The binder covers a mostly helical patch on a Rap1a immunity protein domain-containing protein from an unclassified Sphingomonas. This surface combines exposed hydrophobic side chains, accessible backbone and several positive charges. All structures and effects described here come from computational prediction, and none has been confirmed by experiment.

Target: MSVGTFLTRADALKAQGIGAMLSPEFAALRDEAKAATRQLRAEDEARRAAGKRPIACVPEGSSVGIMKMLDGLNALSPAEKKQPLKDGYARVLAKRYPCG

Starting antibody Fv: VH: EVQLLESGGGLVQPGGSLRLSCAASGFLISDYDMAWVRQAPGKGLEWVSLLSDDGDITYYADSVKGRFTISRDNSKNTLFLQMNRLRVEDTAVYFCVRLTVTPTTLKILWGRGTLVTVSS VL: DIQMTQSPSTLSASVGDRVTMTCRASQTVGTKLAWYQQKPGKAPKLLIYQASTLQSGIPSRFSGSGSGTEFTLTISSLQPDDVATYYCQQHSKGTTFGLGTKVEIK

Co-folded model of the target and the binder:
Amino acid sequence: MSVGTFLTRADALKAQGIGAMLSPEFAALRDEAKAATRQLRAEDEARRAAGKRPIACVPEGSSVGIMKMLDGLNALSPAEKKQPLKDGYARVLAKRYPCG
Amino acid sequence: EVQLLESGGGLVQPGGSLRLSCAASGFLISDYDMAWVRQAPGKGLEWVSLLSDDGDITYYADSVKGRFTISRDNSKNTLFLQMNRLRVEDTAVYFCVRLTVTPTTLKILWGRGTLVTVSS
Amino acid sequence: DIQMTQSPSTLSASVGDRVTMTCRASQTVGTKLAWYQQKPGKAPKLLIYQASTLQSGIPSRFSGSGSGTEFTLTISSLQPDDVATYYCQQHSKGTTFGLGTKVEIK
């Protein structure tokens, strides 16, 4: 799923309130966000194993759920919004949690 | 066995405050979306508030927004509802619930409920 | 928002009767509908989910049918233990409970 498609669907559901949070459609978006986070963590794990700088240094125990990411993802360029959600997450998290 | 046990209900005057607790056993509350549902005497069920499994999302019904706060303490495996500026209309049995969303259904595990009575 | 209309509001029947109650959604919910039983002073209990799937431990006299906007809960032979209020709940777009059908013994 691209960043742009994710944002369109997330913004539409956000307007519906508590009902939207309990919908299968919102659960599917949460699964996409969790998959993006998992892919990024796996990539950073591989980078550390290879002696490379991680993409982001998110504090241990931190949550990077949909609501915390929406503003950062919406601020991405049109070209960045065409990329996979993982890449959008990476750009937002690298800016928020730089590694030195 | 999996259980939810609410406490902290009681009689309170309008404008008062109460804090409800929901002790969970048999599972970790941090693994599930949790919510409060209330039922006024002789009435139907109303969603009050929700807290997502990762704590990122909180939601409140319009009728309680700005007055109620959902929270949890994962070390105590306990969900809370802080209720401020209570009104007579908040009189209800309050249920703590655990939620599992599937593509086909919303599975709800219910607690026993705790009665809140707001009366002069 | 999807509105759920349950009918009748109150239903009186004799032990052994076949009891049928309905739930109507204002928009299609597909098969994303559950039925709950609630006895006075107790939490609601899941009976049926996905419109027609009987929850584990629920007596086979309970059955559900329907899809889209029209749904039916049936009790094939009413028992004294079935005196309760029955709620439908949709899970297609958010979630909404109906106002309930109260079942009584004559």

Numbering runs sequentially along each chain. Binder residues are labelled heavy or light, and all others belong to the target. At the start, heavy CDR2 lies against Ile18, Met21 and Gly65 to Lys68, heavy Asp33 and Asp53 pair with Arg30, and the light chain touches Gly19, Leu22 and Pro24. Each trial edits the best design so far, called the reference, and is compared with it.

## Trial 1

Heavy p.Val101Asn with light p.Lys32Tyr is predicted to boost binding. In heavy CDR3, the valine rests on Ala27, whereas the asparagine hydrogen-bonds to the backbone of Met21 and Ser23 and touches Leu22. Light Tyr32 lies against Pro24, as the lysine does. A short amide plausibly suits this exposed backbone, though the two edits share the credit. The pair becomes the reference.

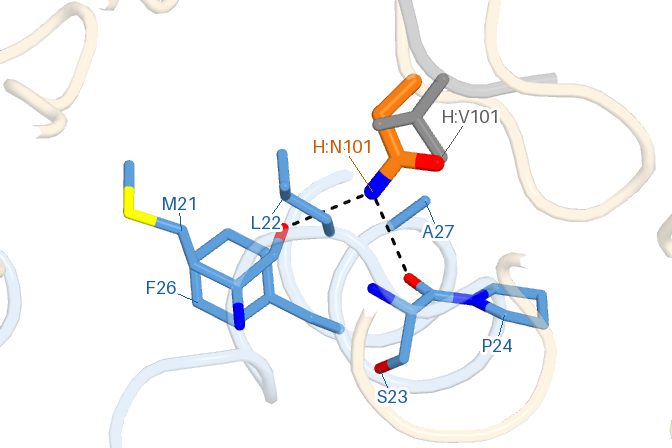
Heavy p.Val101Asn beside Met21, Leu22 and Ser23, with the old side chain gray, the new one orange and target residues blue. Here and below, any dashes link polar atoms that lie close in one sampled model; the text goes by what most predictions agree on, which may be fewer bonds.

## Trial 2

With heavy p.Asn101Tyr and light p.Lys93Thr, computed binding goes down sharply. No reliable pose emerges, so the new contacts are unknown. The edits remove the asparagine, with its backbone hydrogen bonds, and a light CDR3 lysine that touches Gln16. An aromatic ring may be too large for the amide's place. The reference stands.

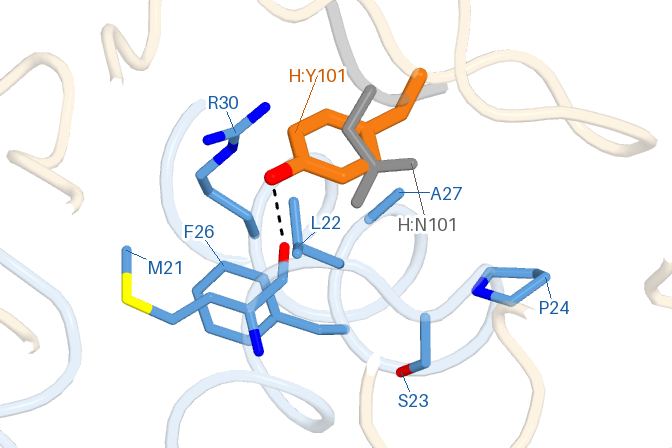
Heavy p.Asn101Tyr near target Met21, Leu22 and Ser23.

## Trial 3

Heavy p.Tyr59Gly and p.Pro103Asn leave the design level by the score. The tyrosine's packing on Ile18 and Met21 shrinks to a graze of Ile18, and the proline's contact with Ala27 and Ala28 gives way to faint touches of Pro24 and Ala27. Neither original side chain appears essential here, and neither edit is kept.

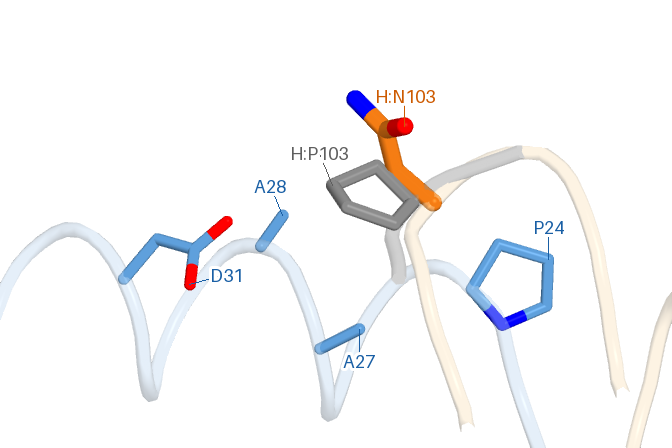
Heavy p.Pro103Asn near target Pro24, Ala27 and Ala28.

## Trial 4

The design with heavy p.Asp56Met and p.Pro103Val is inferior by the score. Heavy Asp56, in CDR2, hydrogen-bonds to the backbone of Ile66, Met67 and Lys68, while methionine only leans on Gly65 and Lys68. Heavy Val103 preserves the contacts with Ala27 and Ala28. The likelier cost is therefore the carboxylate, a good acceptor for backbone NH groups. Both edits are dropped.

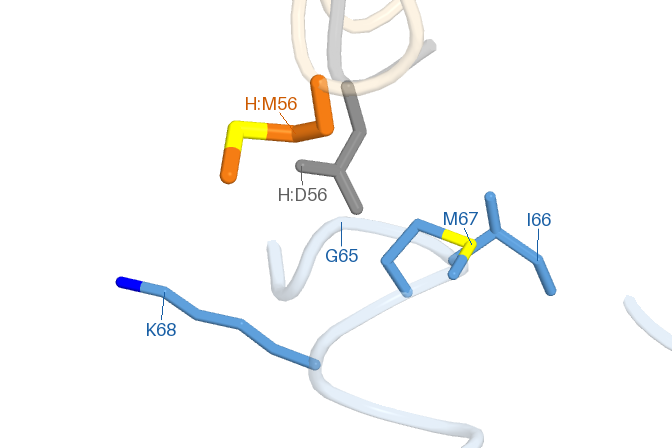
Heavy p.Asp56Met beside target Gly65, Ile66, Met67 and Lys68.

## Trial 5

Heavy p.Asp53Lys with light p.Thr95Ile leaves computed binding about the same. In this reference the aspartate only brushes Arg30 and Lys34. Lysine lies against Arg30, where added packing may offset the repulsion between like charges. Light Ile95 touches Leu22, just as threonine does. The reference is unchanged.

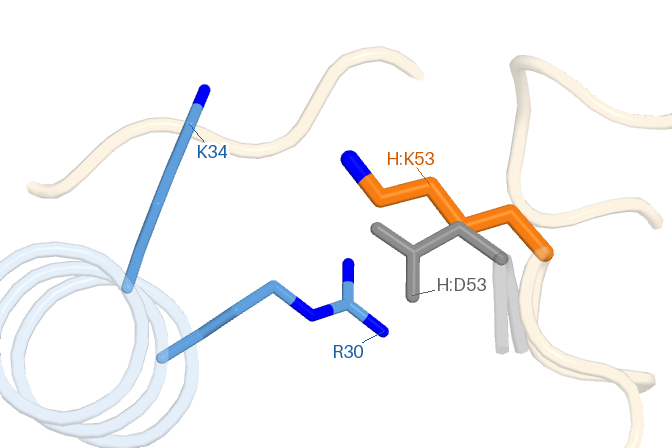
Heavy p.Asp53Lys facing target Arg30 and Lys34.

## Trial 6

Computed binding goes up with heavy p.Thr58Ile and p.Tyr59Lys. Heavy Lys59 retains the packing on Ile18 and Met21, adds Gly17, and hydrogen-bonds to the backbone of Lys14 and Gln16. Its long chain can cover nonpolar surface while its amine reaches carbonyls, which may help. Heavy position 58 has no lasting target contact in either form, so its share is unclear. Both edits are carried forward.

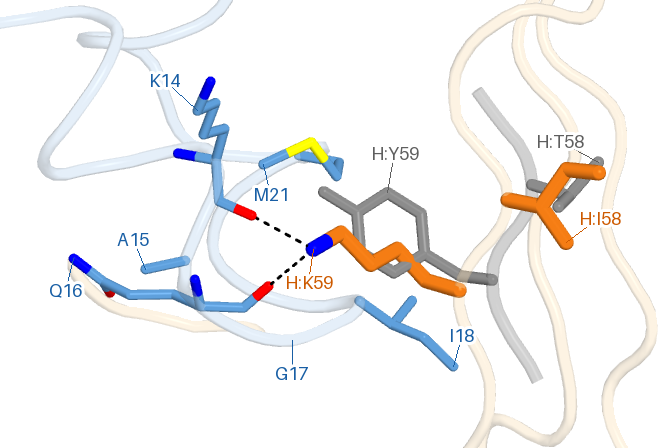
Heavy p.Thr58Ile and p.Tyr59Lys near target Lys14, Gln16, Ile18 and Met21.

## Trial 7

Light p.His91Leu and p.Ser92Gly are together predicted to diminish binding. Leucine keeps the histidine's contact with Pro24 but cannot make its hydrogen bond to the Leu22 backbone. Glycine gives up the serine's faint contacts with Ser23 and Pro24, and heavy Asp53 loses a salt bridge to Lys34. The missing polar contacts may explain the decline. The edits are set aside.

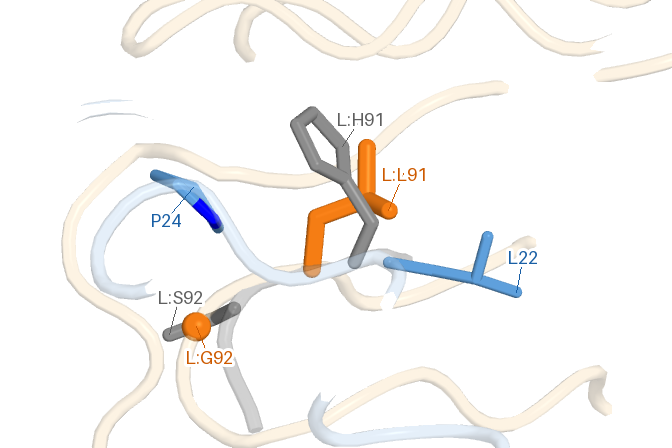
Light p.His91Leu and p.Ser92Gly beside target Leu22 and Pro24.

## Trial 8

Heavy p.Asp33Arg, p.Ile57Pro, p.Asn101Tyr and p.Pro103Tyr give a design that is far inferior by the score. Its placement on the target is uncertain. The edits reverse the charge facing Arg30, replace an isoleucine lying against Met21, Phe26, Ile66 and Met67, and put two large rings in heavy CDR3. No single cause can be isolated, although heavy Tyr101 again accompanies an unresolved pose. The reference stays.

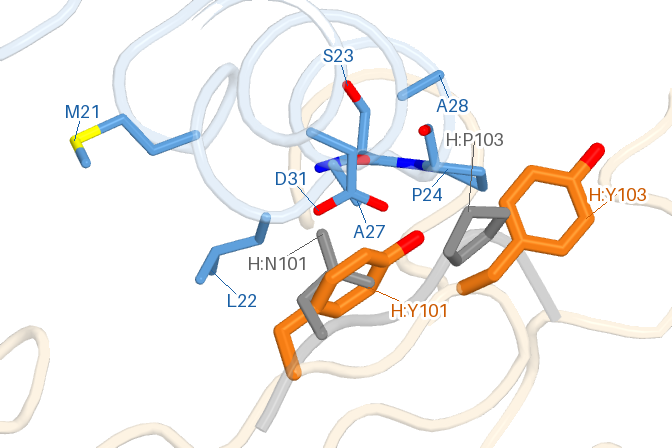
Heavy p.Asn101Tyr and p.Pro103Tyr near target Met21, Leu22, Ala27 and Ala28.

## Trial 9

Heavy p.Asp53Tyr, p.Lys59Tyr and p.Lys107Asn, together with light p.Thr95Val, are predicted to boost binding greatly. Heavy Tyr53 exchanges a salt bridge to Lys34 for packing on Arg30 and Lys34, whose long side chains can support an aromatic ring. The restored heavy Tyr59 gives up the lysine's hydrogen bonds and touches only Ile18. Light Val95 contacts Ile18 in place of Leu22, and heavy position 107 stays clear of the target.

The pose also shifts, bringing heavy Asp33 against Met21 and letting light Tyr32 touch Gln16 and hydrogen-bond to Glu25. The gain may come from this overall fit, and no one edit can claim it. All four enter the reference.

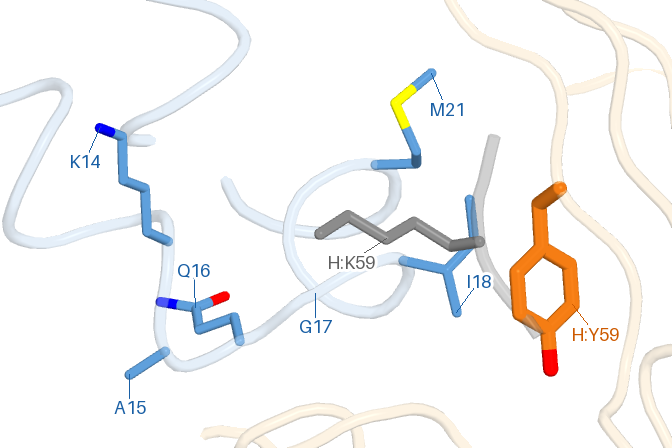
Heavy p.Lys59Tyr near target Lys14, Gln16, Ile18 and Met21.

## Trial 10

Computed binding holds steady with heavy p.Thr100Val and light p.Ser92Ala. Heavy position 100 makes no consistent target contact, and light position 92 skims Ala15 and Gln16 both before and after. Neither hydroxyl seems to contribute much. The reference is retained.

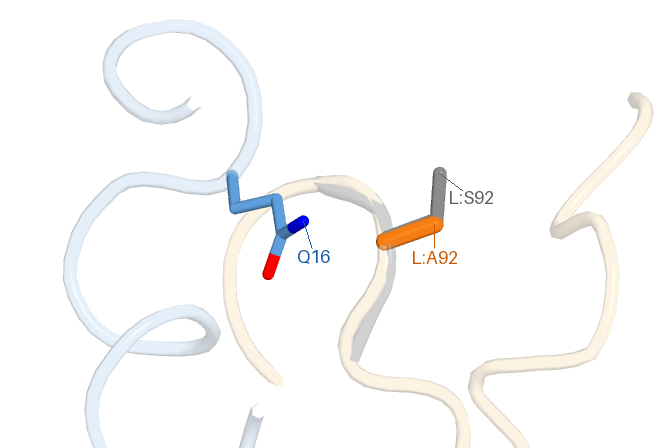
Light p.Ser92Ala beside target Gln16.

## Trial 11

With heavy p.Asp33Glu, p.Tyr53Phe, p.Leu99Phe and p.Asn101Gln, computed binding goes down steeply. The first three preserve their contacts, including the salt bridge to Arg30, and heavy Glu33 adds Phe26. The longer heavy Gln101 still bonds to the Met21 backbone, but leaves Leu22 and Ser23 and meets Arg30. Heavy Trp47 also loses Leu22. A poorer fit around that leucine is plausible, though four edits blur the cause. None is kept.

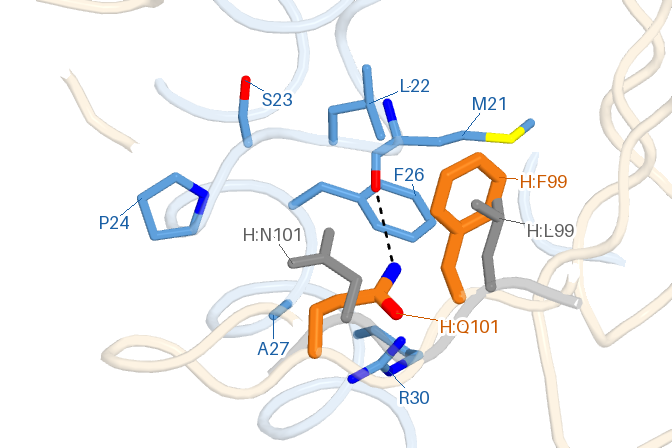
Heavy p.Asn101Gln and p.Leu99Phe around target Met21, Leu22, Ser23 and Arg30.

## Trial 12

Heavy p.Asp54Glu with p.Asn101Val is predicted to diminish binding substantially. The aspartate only grazes Ser63 and Gly65, whereas glutamate rests on Gly65 and forms a salt bridge with Arg30. Valine still touches Leu22 but lacks the hydrogen bonds to Met21 and Ser23. Those bonds may outweigh the new ion pair, a reading consistent with trial 1. The reference remains.

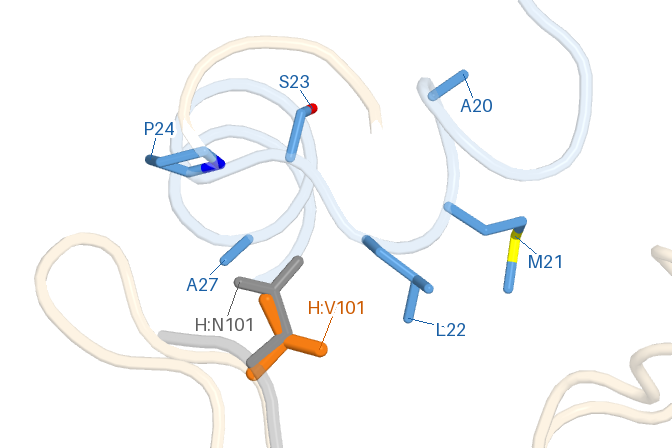
Heavy p.Asn101Val beside target Met21, Leu22 and Ser23.

## Trial 13

The pair heavy p.Asp33Ile and light p.Gly94Leu is markedly inferior by the score. Isoleucine, in heavy CDR1, covers Met21 and Leu22 but forfeits the salt bridge to Arg30. Light Leu94 touches Gly19 and loses the glycine's main-chain hydrogen bond with Gln16. The pose moves, and heavy Tyr53 leaves Arg30 and Lys34. Added hydrophobic contact apparently cannot replace these interactions. Both edits are discarded.

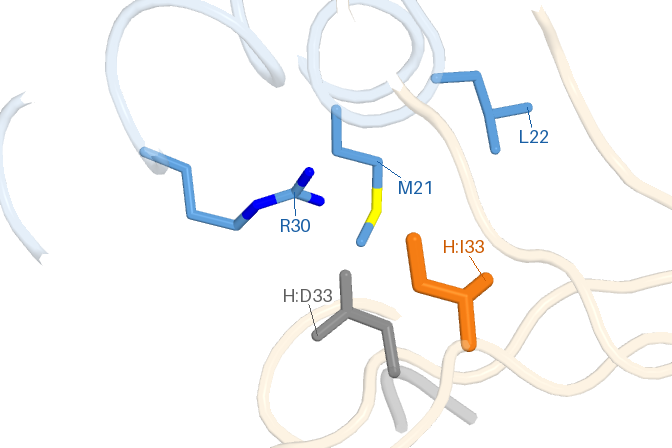
Heavy p.Asp33Ile among target Met21, Leu22 and Arg30.

## Trial 14

Heavy p.Leu50Met, p.Gly55Tyr and p.Pro103Thr, plus light p.Lys93Tyr, make no clear difference to computed binding. Heavy Met50 still covers Ile18 and Met21, and heavy Thr103 still meets Ala27 and Ala28. Like the residues they replace, heavy Tyr55 only brushes Lys68 and light Tyr93 only brushes Ala15 and Gln16. Larger side chains at the rim seem to find little to hold. The reference does not change.

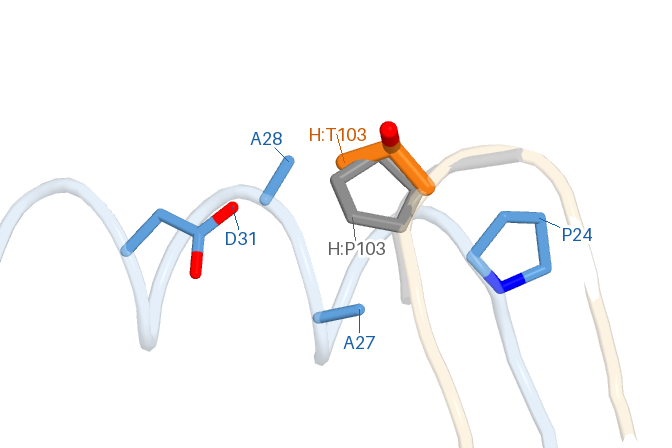
Heavy p.Pro103Thr beside target Ala27 and Ala28.

## Trial 15

Heavy p.Leu99Gly and p.Leu106Val send computed binding far down. Both CDR3 leucines press against Leu22 in the reference, and with the smaller residues no dependable pose is found. Trimming them probably opens the hydrophobic pocket around Leu22, and glycine may also loosen the loop. Neither edit is adopted.

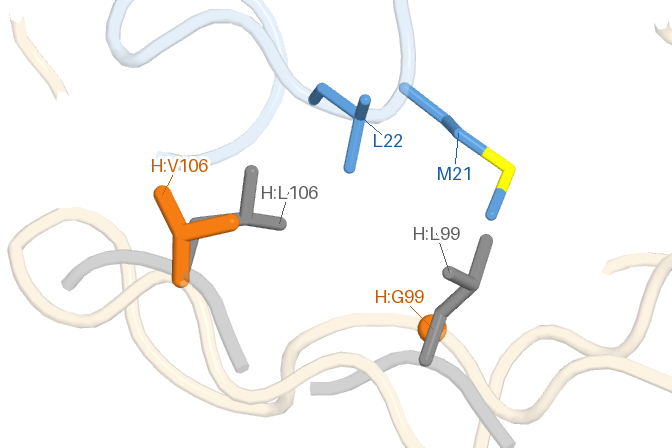
Heavy p.Leu99Gly and p.Leu106Val near target Met21 and Leu22.

## The resulting design

The best design overall comes from trial 9. It is far superior to the start by the score, and its interface is predicted with confidence. It carries heavy p.Asp53Tyr, p.Thr58Ile, p.Val101Asn and p.Lys107Asn, with light p.Lys32Tyr and p.Thr95Val.

Final sequence: VH: EVQLLESGGGLVQPGGSLRLSCAASGFLISDYDMAWVRQAPGKGLEWVSLLSYDGDIIYYADSVKGRFTISRDNSKNTLFLQMNRLRVEDTAVYFCVRLTNTPTTLNILWGRGTLVTVSS VL: DIQMTQSPSTLSASVGDRVTMTCRASQTVGTYLAWYQQKPGKAPKLLIYQASTLQSGIPSRFSGSGSGTEFTLTISSLQPDDVATYYCQQHSKGVTFGLGTKVEIK

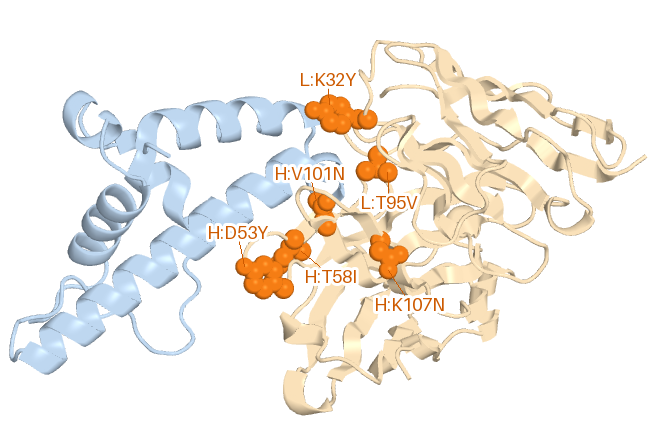
The whole final complex, with the target pale blue, the binder pale orange and side chains that differ from the start as orange spheres.

Because the edits come in groups, preferences at single positions are inferences. The predictions favor a hydrophobic cover for the target's Ile18, Met21 and Leu22: heavy Trp47, Leu99 and Leu106 around Leu22, with heavy Leu50 and Ile57 against Met21. They also favor compact polar groups that meet target backbone, namely heavy Asn101 at Met21 and Ser23, heavy Asp56 at Ile66 to Lys68, and light His91 around Gly19 to Ser23. The basic patch appears best served by aspartate at heavy 33, paired with Arg30, and tyrosine at heavy 53, lying across Arg30 and Lys34.

Heavy positions 55, 59, 100 and 103 and light positions 92 and 93 each accept some substitution with little computed effect. The predictions argue against replacing the polar anchors with hydrophobic residues, enlarging heavy Asn101, or shrinking the leucines that enclose the target's Leu22.